# Nanobody replacements at the surface of a LytTR-type domain

An asparagine in a short helix sits amid a mixed polar and hydrophobic patch on the HTH LytTR-type domain-containing protein from Allomuricauda, the target of this nanobody (VHH) design.

Target sequence, possibly one domain of the protein: MTANNNIIVIPEGNRRHFFKSNEIDWIQADKYYVNVYSKKGRTLLRITLKKLMEILPSNFIRTNRSTLVNVNSIRMITKNKVNSTITLNNDMEISISNNYCKDLEELLFV

Starting nanobody: EVQLVESGGGLVQAGGSLRLSCVASGIDVRRRIIAWYRQPPGNERDWVATILPRGTLLADSVKGRFTVSRDNAKNTLYLQMNSLEPEDTATYYCWDSRSQIWGQGTLVTVSS

Predicted complex (target, then binder):
């Protein structure tokens, strides 16, 4: 059995939540929960960000301590003196702190 | 206007190799996030790889077999596909994240 990059299966206790890979735009941790922001809207799941990073395909990148972003949902990136901003295809803006995003800056900026 | 044109598809035997091209116009490929997707017959489009200004990402199913690159002089992206399997049979598309424009696709058929 092999999960492909189109289907993401997120466990929550006895339940399994199924998402298509590009259905999810970004994820934000909040203590013991994460908010999964997708085309379906916001889904609140009891799972750690660490566990999610073990499950998610490689197109998800960490932009700060509590946030993962699907690179395929990025429309543009704006570099600012203090923080850079990611704008997603749905026009949501996500901040990237310079302290947590050194490797990400090297990947996304020219 | 943004245009993406894929080429290089065809029929290849399992274990073979093929290189796809995505020629872009209206954008500078050096500054864009551009992805390769594939759509197997009767299925939805599936992510394959993304090229970023300073890096690349690959789906787990193609790591070690596929690579992406670009030729800045030709404003062209490449998908190098090695060790092809019948499951790689699909129409391959490139897609620019900023404009959300898709190419027309190029068909790859891998025979057993």
């Amino acid at each position: 059995m092999t999960a492909n990059n189109n289907i993401i299966v997120i466990p929550e206790g006895n339940r399994r939540h199924f998402f298509k890979s590009n259905e999810i735009d970004w994820i934000q941790a909040d203590k013991y929960y994460v908010n999964v922001y997708s085309k379906k809207g916001r889904t609140l799941l009891r799972i750690t960000l660490k566990k999610l990073m073990e499950i998610l395909p490689s197109n998800f990148i960490r932009t700060n301590r509590s946030t993962l972003v699907n690179v395929n949902s990025i429309r543009m990136i704006t570099k600012n003196k203090v923080n850079s901003t990611i704008t997603l295809n749905n026009d949501m803006e996500i901040s990237i702190s310079n302290n947590y995003c050194k490797d990400l800056e090297e990947l996304l900026f020219v | 206007e943004v245009q993406l044109v894929e080429s290089g598809g065809g029929l290849v035997q399992a274990g073979g190799s093929l290189r796809l091209s995505c020629v872009a116009s209206g954008i500078d490929v050096r500054r864009r996030i551009i992805a390769w997707y594939r759509q197997p017959p009767g299925n939805e489009r599936d992510w394959v790889a993304t090229i970023l200004p300073r890096g690349t990402l690959l789906a787990d199913s193609v790591k070690g077999r596929f690579t992406v690159s670009r030729d800045n002089a030709k404003n062209t992206l490449y998908l190098q596909m090695n060790s092809l399997e019948p499951e790689d049979t699909a129409t391959y598309y490139c897609w620019d994240s900023r404009s959300q424009i898709w190419g027309q696709g190029t068909l790859v058929t891998v025979s057993s």

Numbering is sequential along each chain and follows no antibody scheme. Every structure and outcome here is a computed prediction, with no measured affinity behind it.

The asparagine is target N72. In the starting design it forms a hydrogen bond with binder T50 and lies against binder W47 and W95. CDR3 meets the neighboring target I74 and R75, while CDR2 reaches a helix carrying target E106, L107 and L108. Each variant is made from, and compared with, the current lead, initially the starting design.

## CDR3 and the helix-facing side of CDR2

The first variant is S97Y. Binder S97, in CDR3, makes a hydrogen bond to the backbone of target I74. The variant scores far below the starting design and has no reliably predicted pose. Tyrosine keeps a hydroxyl but holds it at the far end of a ring, probably too large for a spot so near the target's main chain.

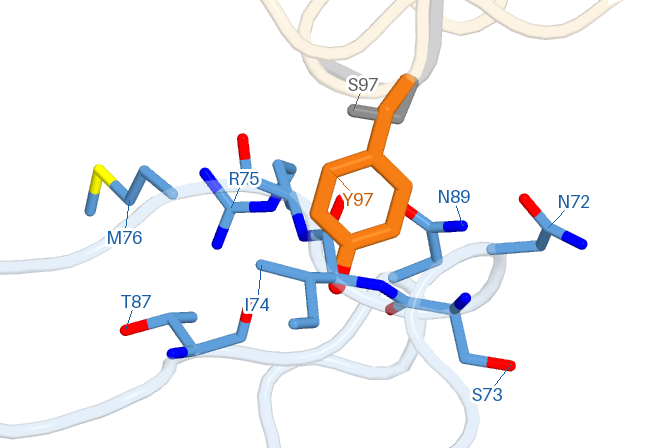
S97Y laid onto the earlier pose near target N72, I74 and R75, with the old side chain gray, the new one orange and target residues blue. Here and below, any dashes link polar atoms that lie close in one sampled model; a bond that most other predictions lack is treated as absent in the text.

R54V replaces a CDR2 arginine that rests against target E106, L107 and V110 and shares a backbone hydrogen bond with L107. It scores below the current lead. Valine only grazes target D103, although binder P53 gains contact with target L107. The branched side chain may hinder the backbone bond while giving little packing in return.

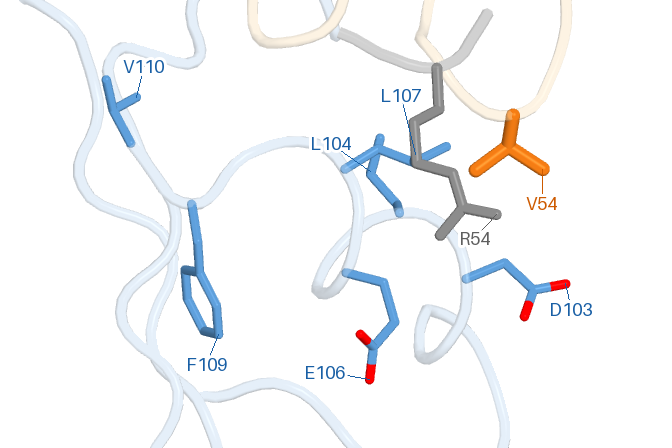
R54V with target D103, E106, L107 and V110.

R31Q+P53L alters binder R31 in CDR1, which just brushes target V110, and P53 in CDR2, which lies against target L108. The pair scores far below the current lead, and its placement on the target is uncertain. Leucine may crowd the end of the helix, but the two effects cannot be separated.

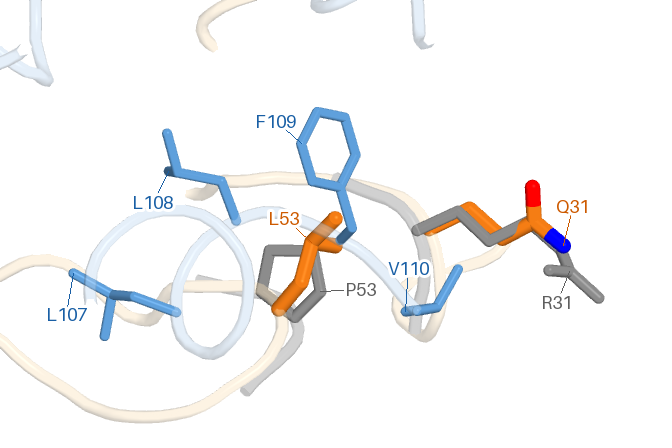
R31Q+P53L laid onto the earlier pose near target L107, L108 and V110.

Q100D changes a CDR3 glutamine in glancing contact with target N89. The result falls far below the current lead, without a dependable pose. So slight a contact does not explain the loss; the added negative charge or a change in loop shape might.

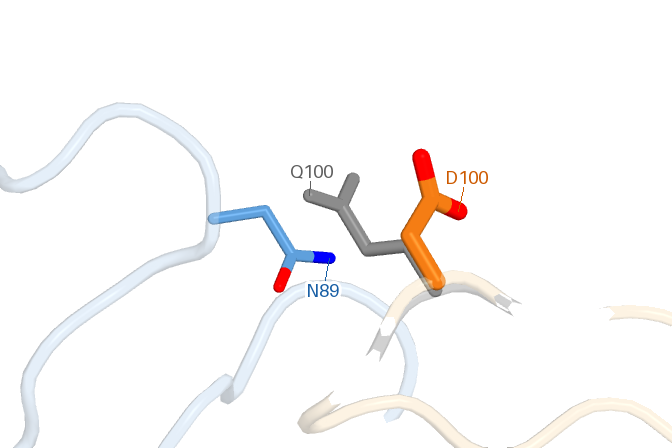
Q100D laid onto the earlier pose beside target N89.

S97N revisits the binder serine bonded to the backbone of target I74. This variant also scores far below the current lead, and no convincing complex emerges. Asparagine can form hydrogen bonds, so polarity alone seems insufficient here. Its longer, planar amide probably cannot take the place of a small hydroxyl.

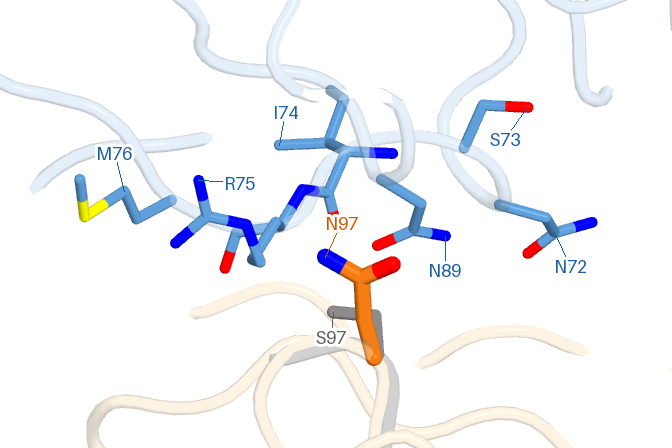
S97N laid onto the earlier pose near target N72, I74 and R75.

L52V shortens the CDR2 leucine that sits against target L107. It lands far below the current lead, with no well-defined binding mode. Valine is still hydrophobic, but it is a carbon shorter and branches next to the backbone, so it may fail to reach the target leucine.

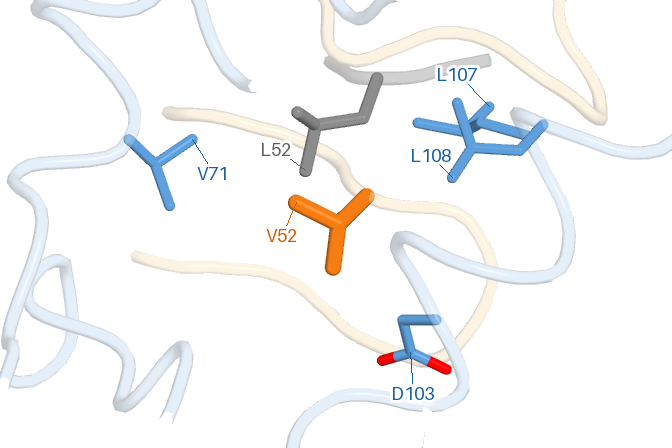
L52V with target V71, L107 and L108.

T56A+S97T combines a replacement at CDR2 T56, which has no persistent target contact, with one at the serine bonded to target I74. The variant scores above the current lead and takes its place. Binder A56 makes no lasting contact either, whereas T97 keeps the bond to the target's I74 backbone and adds packing against N72. Threonine's extra methyl group is a plausible reason for the gain, although neither replacement is tested alone.

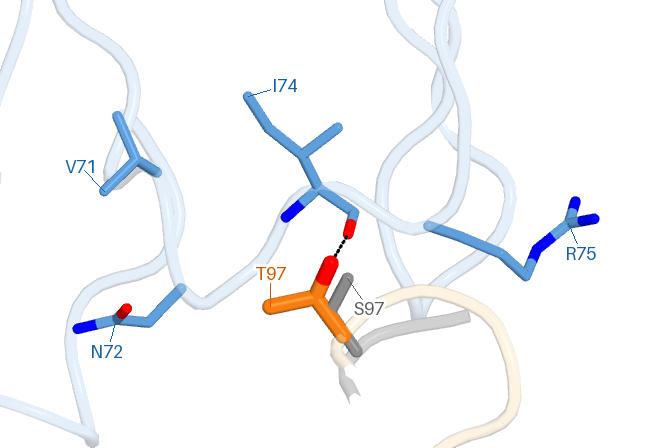
S97T with target V71, N72, I74 and R75.

## The CDR2 turn and the target's C-terminal helix

P53G removes the binder proline that contacts target L108. It scores above the current lead and is carried forward. Glycine itself only skims target L107, but the framework gains contacts: binder Y37 forms a hydrogen bond with target N72, and binder W47 settles against target S58. Proline restricts the backbone and lacks an amide hydrogen, so removing it may free the turn and let the whole nanobody seat better.

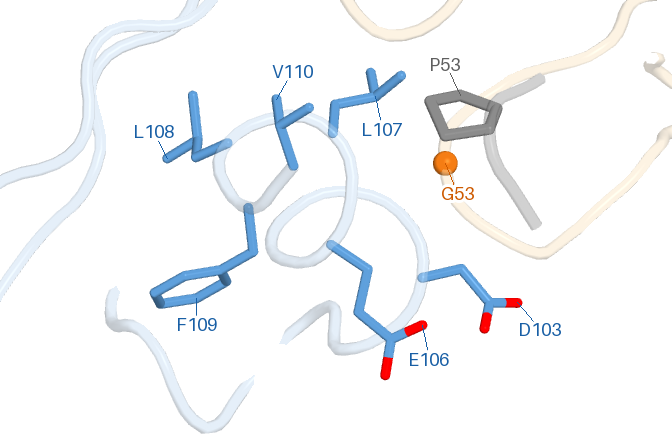
P53G with target E106, L107, L108 and V110.

R54G removes the adjacent arginine, which in the current lead rests only on target E106. This variant scores above that design and becomes the current lead, carrying T56A, S97T, P53G and R54G. Binder G54 and G53 now form backbone hydrogen bonds with target L107 and L108, respectively. Elsewhere, binder I33 reaches target I77 and binder D46 bonds to target N6. With G55, the turn has three consecutive glycines, which probably let its main chain approach the helix in a way that valine at 54 would not.

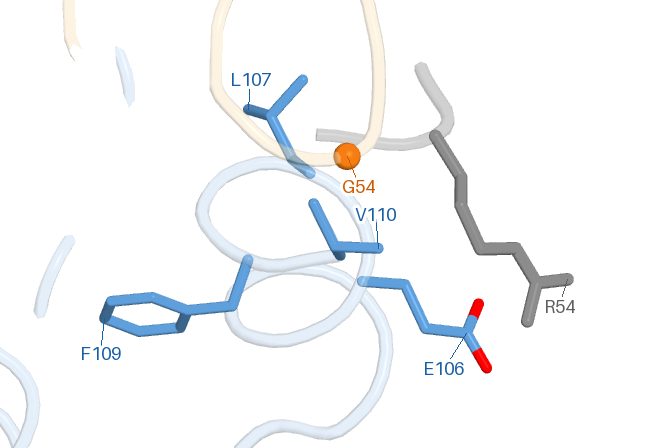
R54G with target E106, L107, F109 and V110.

G55K puts a side chain on the third glycine, whose backbone bonds to that of target L107. The variant scores below the current lead. Lysine forms a salt bridge with target D103 and the pose shifts, bringing binder I33 against target L107 and binder L52 against target I61 and L104. Binder G53, I33 and W47 lose their respective contacts with target L108, I77 and S58. The new charge pair apparently does not make up for the displaced turn.

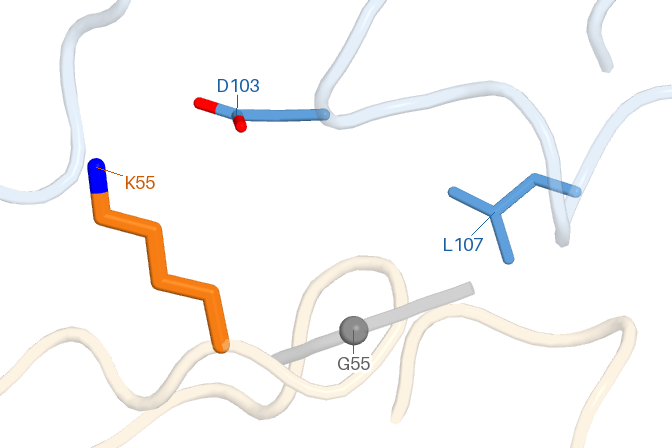
G55K with target D103 and L107.

## The surfaces around target V71, N72 and S58

L57T+W95S changes CDR2 L57, which touches target V71 and L107, and CDR3 W95, which covers target N72. Together they score far below the current lead, and the complex is no longer placed with confidence. Both replacements trade a large nonpolar surface for a small polar one, so lost packing is a likely cause, though the share of each is unknown.

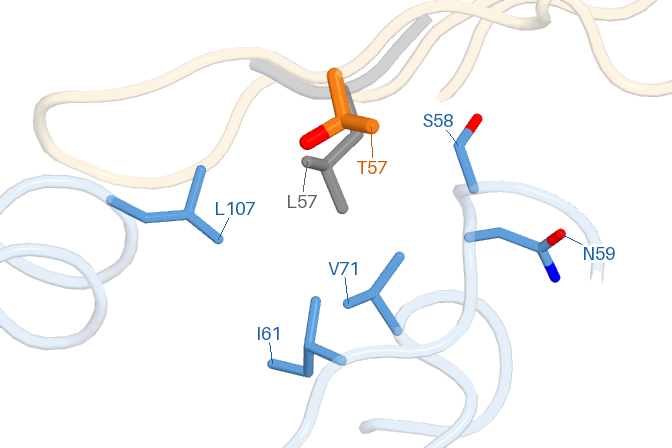
L57T laid onto the earlier pose near target I61, V71 and L107.

G54K+T97V alters the binder glycine bonded to target L107 and the threonine that touches target N72 and bonds to I74. It too scores far below the current lead. Binder K54 lies on target V110, while V97 contacts target N72 and I74 and makes a backbone hydrogen bond to N89. The original bonds at both positions disappear, as do the contacts of binder G53 with target L108 and binder I33 with target I77. Valine has threonine's shape without its hydroxyl, and lysine may distort the turn; either could be responsible.

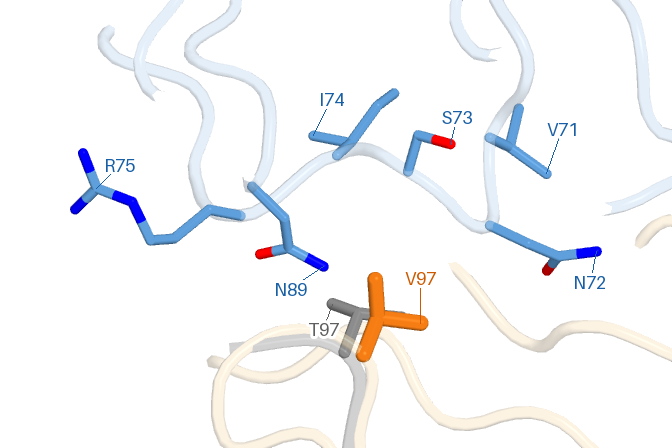
T97V with target N72, I74 and N89.

L58I replaces a CDR2 leucine whose backbone forms a hydrogen bond with target S58. It scores about level with the current lead, which is retained. Isoleucine keeps the same bond, consistent with a contact that depends little on the side chain.

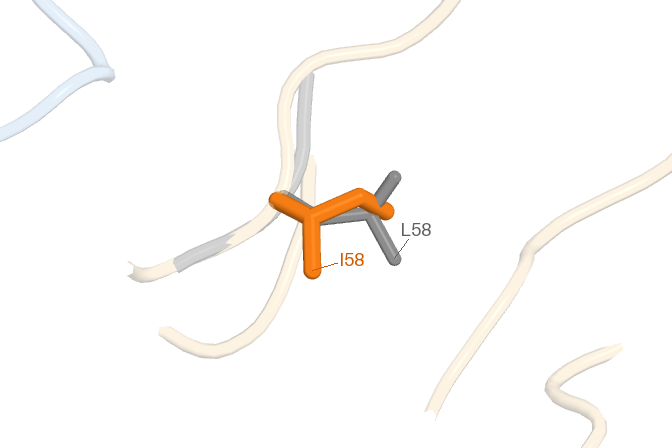
L58I, with no target residue close enough to be drawn.

## CDR2 and its flanking contacts

L52I+G55N changes the binder leucine lying on target V71 and L107 and the glycine bonded to L107. The combination comes in far below the current lead. Binder I52 keeps both contacts and adds target L104, but N55 only brushes target D103. The pose shifts: binder I33 moves from target I77 to L107, binder S61 bonds to target N5, and binder R70 pairs with target E106. All three backbone bonds from the turn are lost, which probably outweighs these gains. The shift recalls G55K, but a role for L52I cannot be excluded.

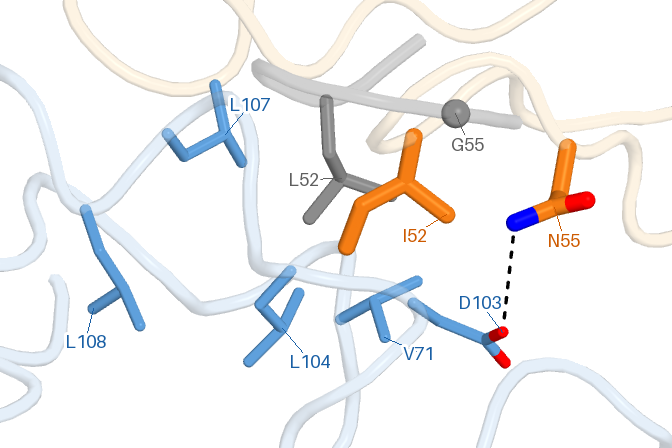
L52I+G55N with target V71, D103, L104 and L107.

G53K replaces the binder glycine that shares a backbone bond with target L108. On its own it scores far below the current lead. Lysine loses that bond and makes only faint contact with target L107, L108 and V110. As with proline here, the side chain seems to keep the main chain from its closest fit.

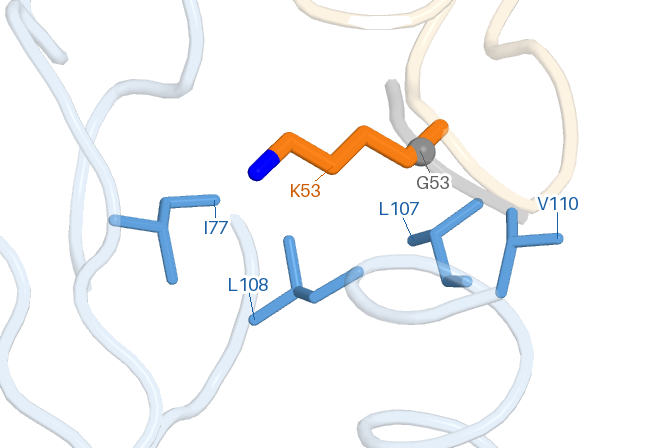
G53K with target I77, L107, L108 and V110.

T50F+T97W changes two binder threonines: T50 touches target V71 and bonds to N72, while T97 touches N72 and bonds to the I74 backbone. The variant scores far below the current lead and yields no trustworthy pose. Two aromatic rings in place of two small hydroxyl-bearing side chains probably crowd this polar spot, though neither replacement is isolated.

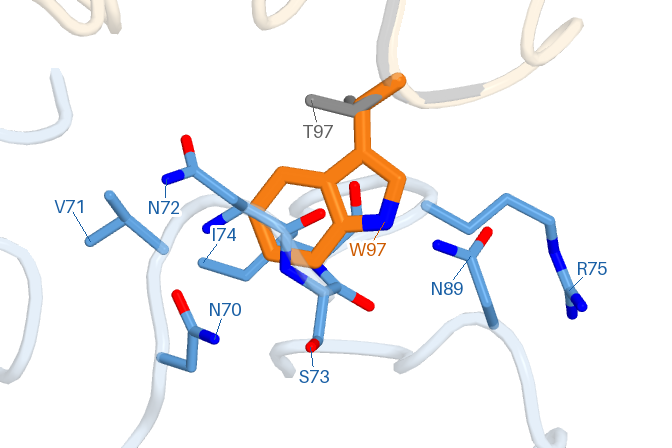
T97W laid onto the earlier pose near target N72, I74 and R75.

G55S adds a small polar side chain where the binder backbone bonds to target L107. It scores far below the current lead, leaving the binding mode unresolved. That even serine is poorly tolerated suggests the turn needs a backbone conformation most accessible to glycine.

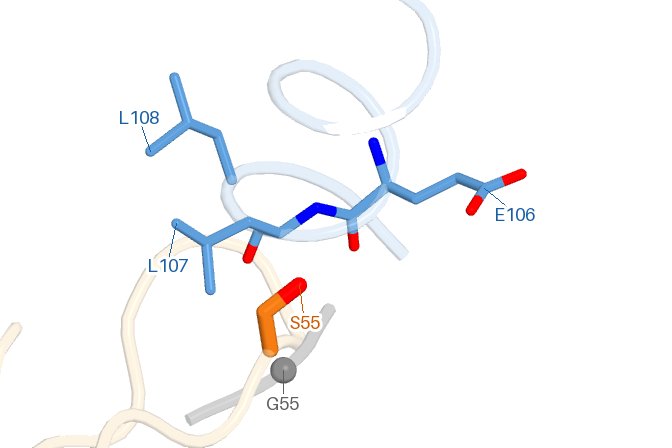
G55S laid onto the earlier pose near target E106, L107 and L108.

A59G removes the methyl group of a CDR2 alanine that lightly touches target S58. The variant scores roughly level with the current lead and is not carried forward. Glycine keeps the same marginal contact, so the methyl appears to contribute little.

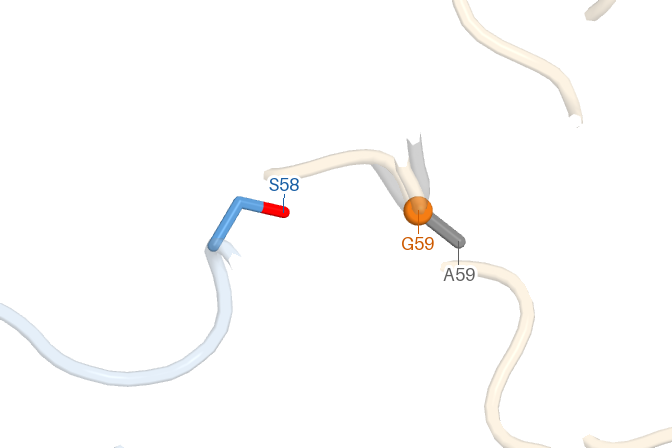
A59G beside target S58.

G55E places an acidic side chain on the binder glycine bonded to target L107. It scores far below the current lead, with no reliable pose. Repulsion from target D103 and E106 may contribute, but lysine and serine also score below glycine here, so the loss of glycine's backbone freedom is the likelier common cause.

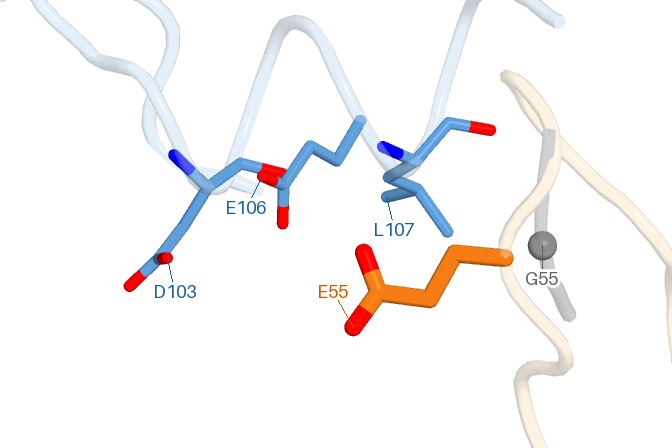
G55E laid onto the earlier pose near target D103, E106 and L107.

## What the predictions favor at this site

The best design overall carries P53G+R54G+T56A+S97T. It scores far above the starting design and has a confidently predicted interface.

Final nanobody: EVQLVESGGGLVQAGGSLRLSCVASGIDVRRRIIAWYRQPPGNERDWVATILGGGALLADSVKGRFTVSRDNAKNTLYLQMNSLEPEDTATYYCWDTRSQIWGQGTLVTVSS

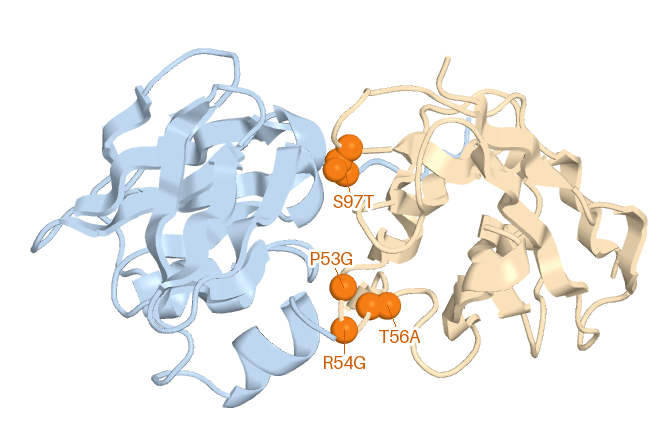
The whole final complex, with the target pale blue, the binder pale orange and the side chains that differ from the start as orange spheres.

At target L107 and L108, the predictions favor main-chain contact from glycines at binder positions 53, 54 and 55. Beside this turn, binder L52 and L57 cover target V71 and L107, and binder I33 covers target I74 and I77. Leucine is preferred to valine at 52; the evidence for leucine at 57 comes only from a paired replacement.

Around target N72, the modelled interface uses hydrogen bonds from binder Y37 and T50 and packing from W95. Position 97 favors a small hydroxyl-bearing side chain, serine or threonine, that can bond to the backbone of target I74. Binder E44, D46, W47 and R98 add contacts with target K20, N6, S58/N59 and R75, respectively, but are not tested by replacement. Binder positions 58 and 59 tolerate the conservative changes tried.

The predictions argue against shortening binder L52, placing aspartate at 100, or putting an amide or aromatic ring at 97. They also disfavor adding side chains to the glycine turn, even one that gains a salt bridge.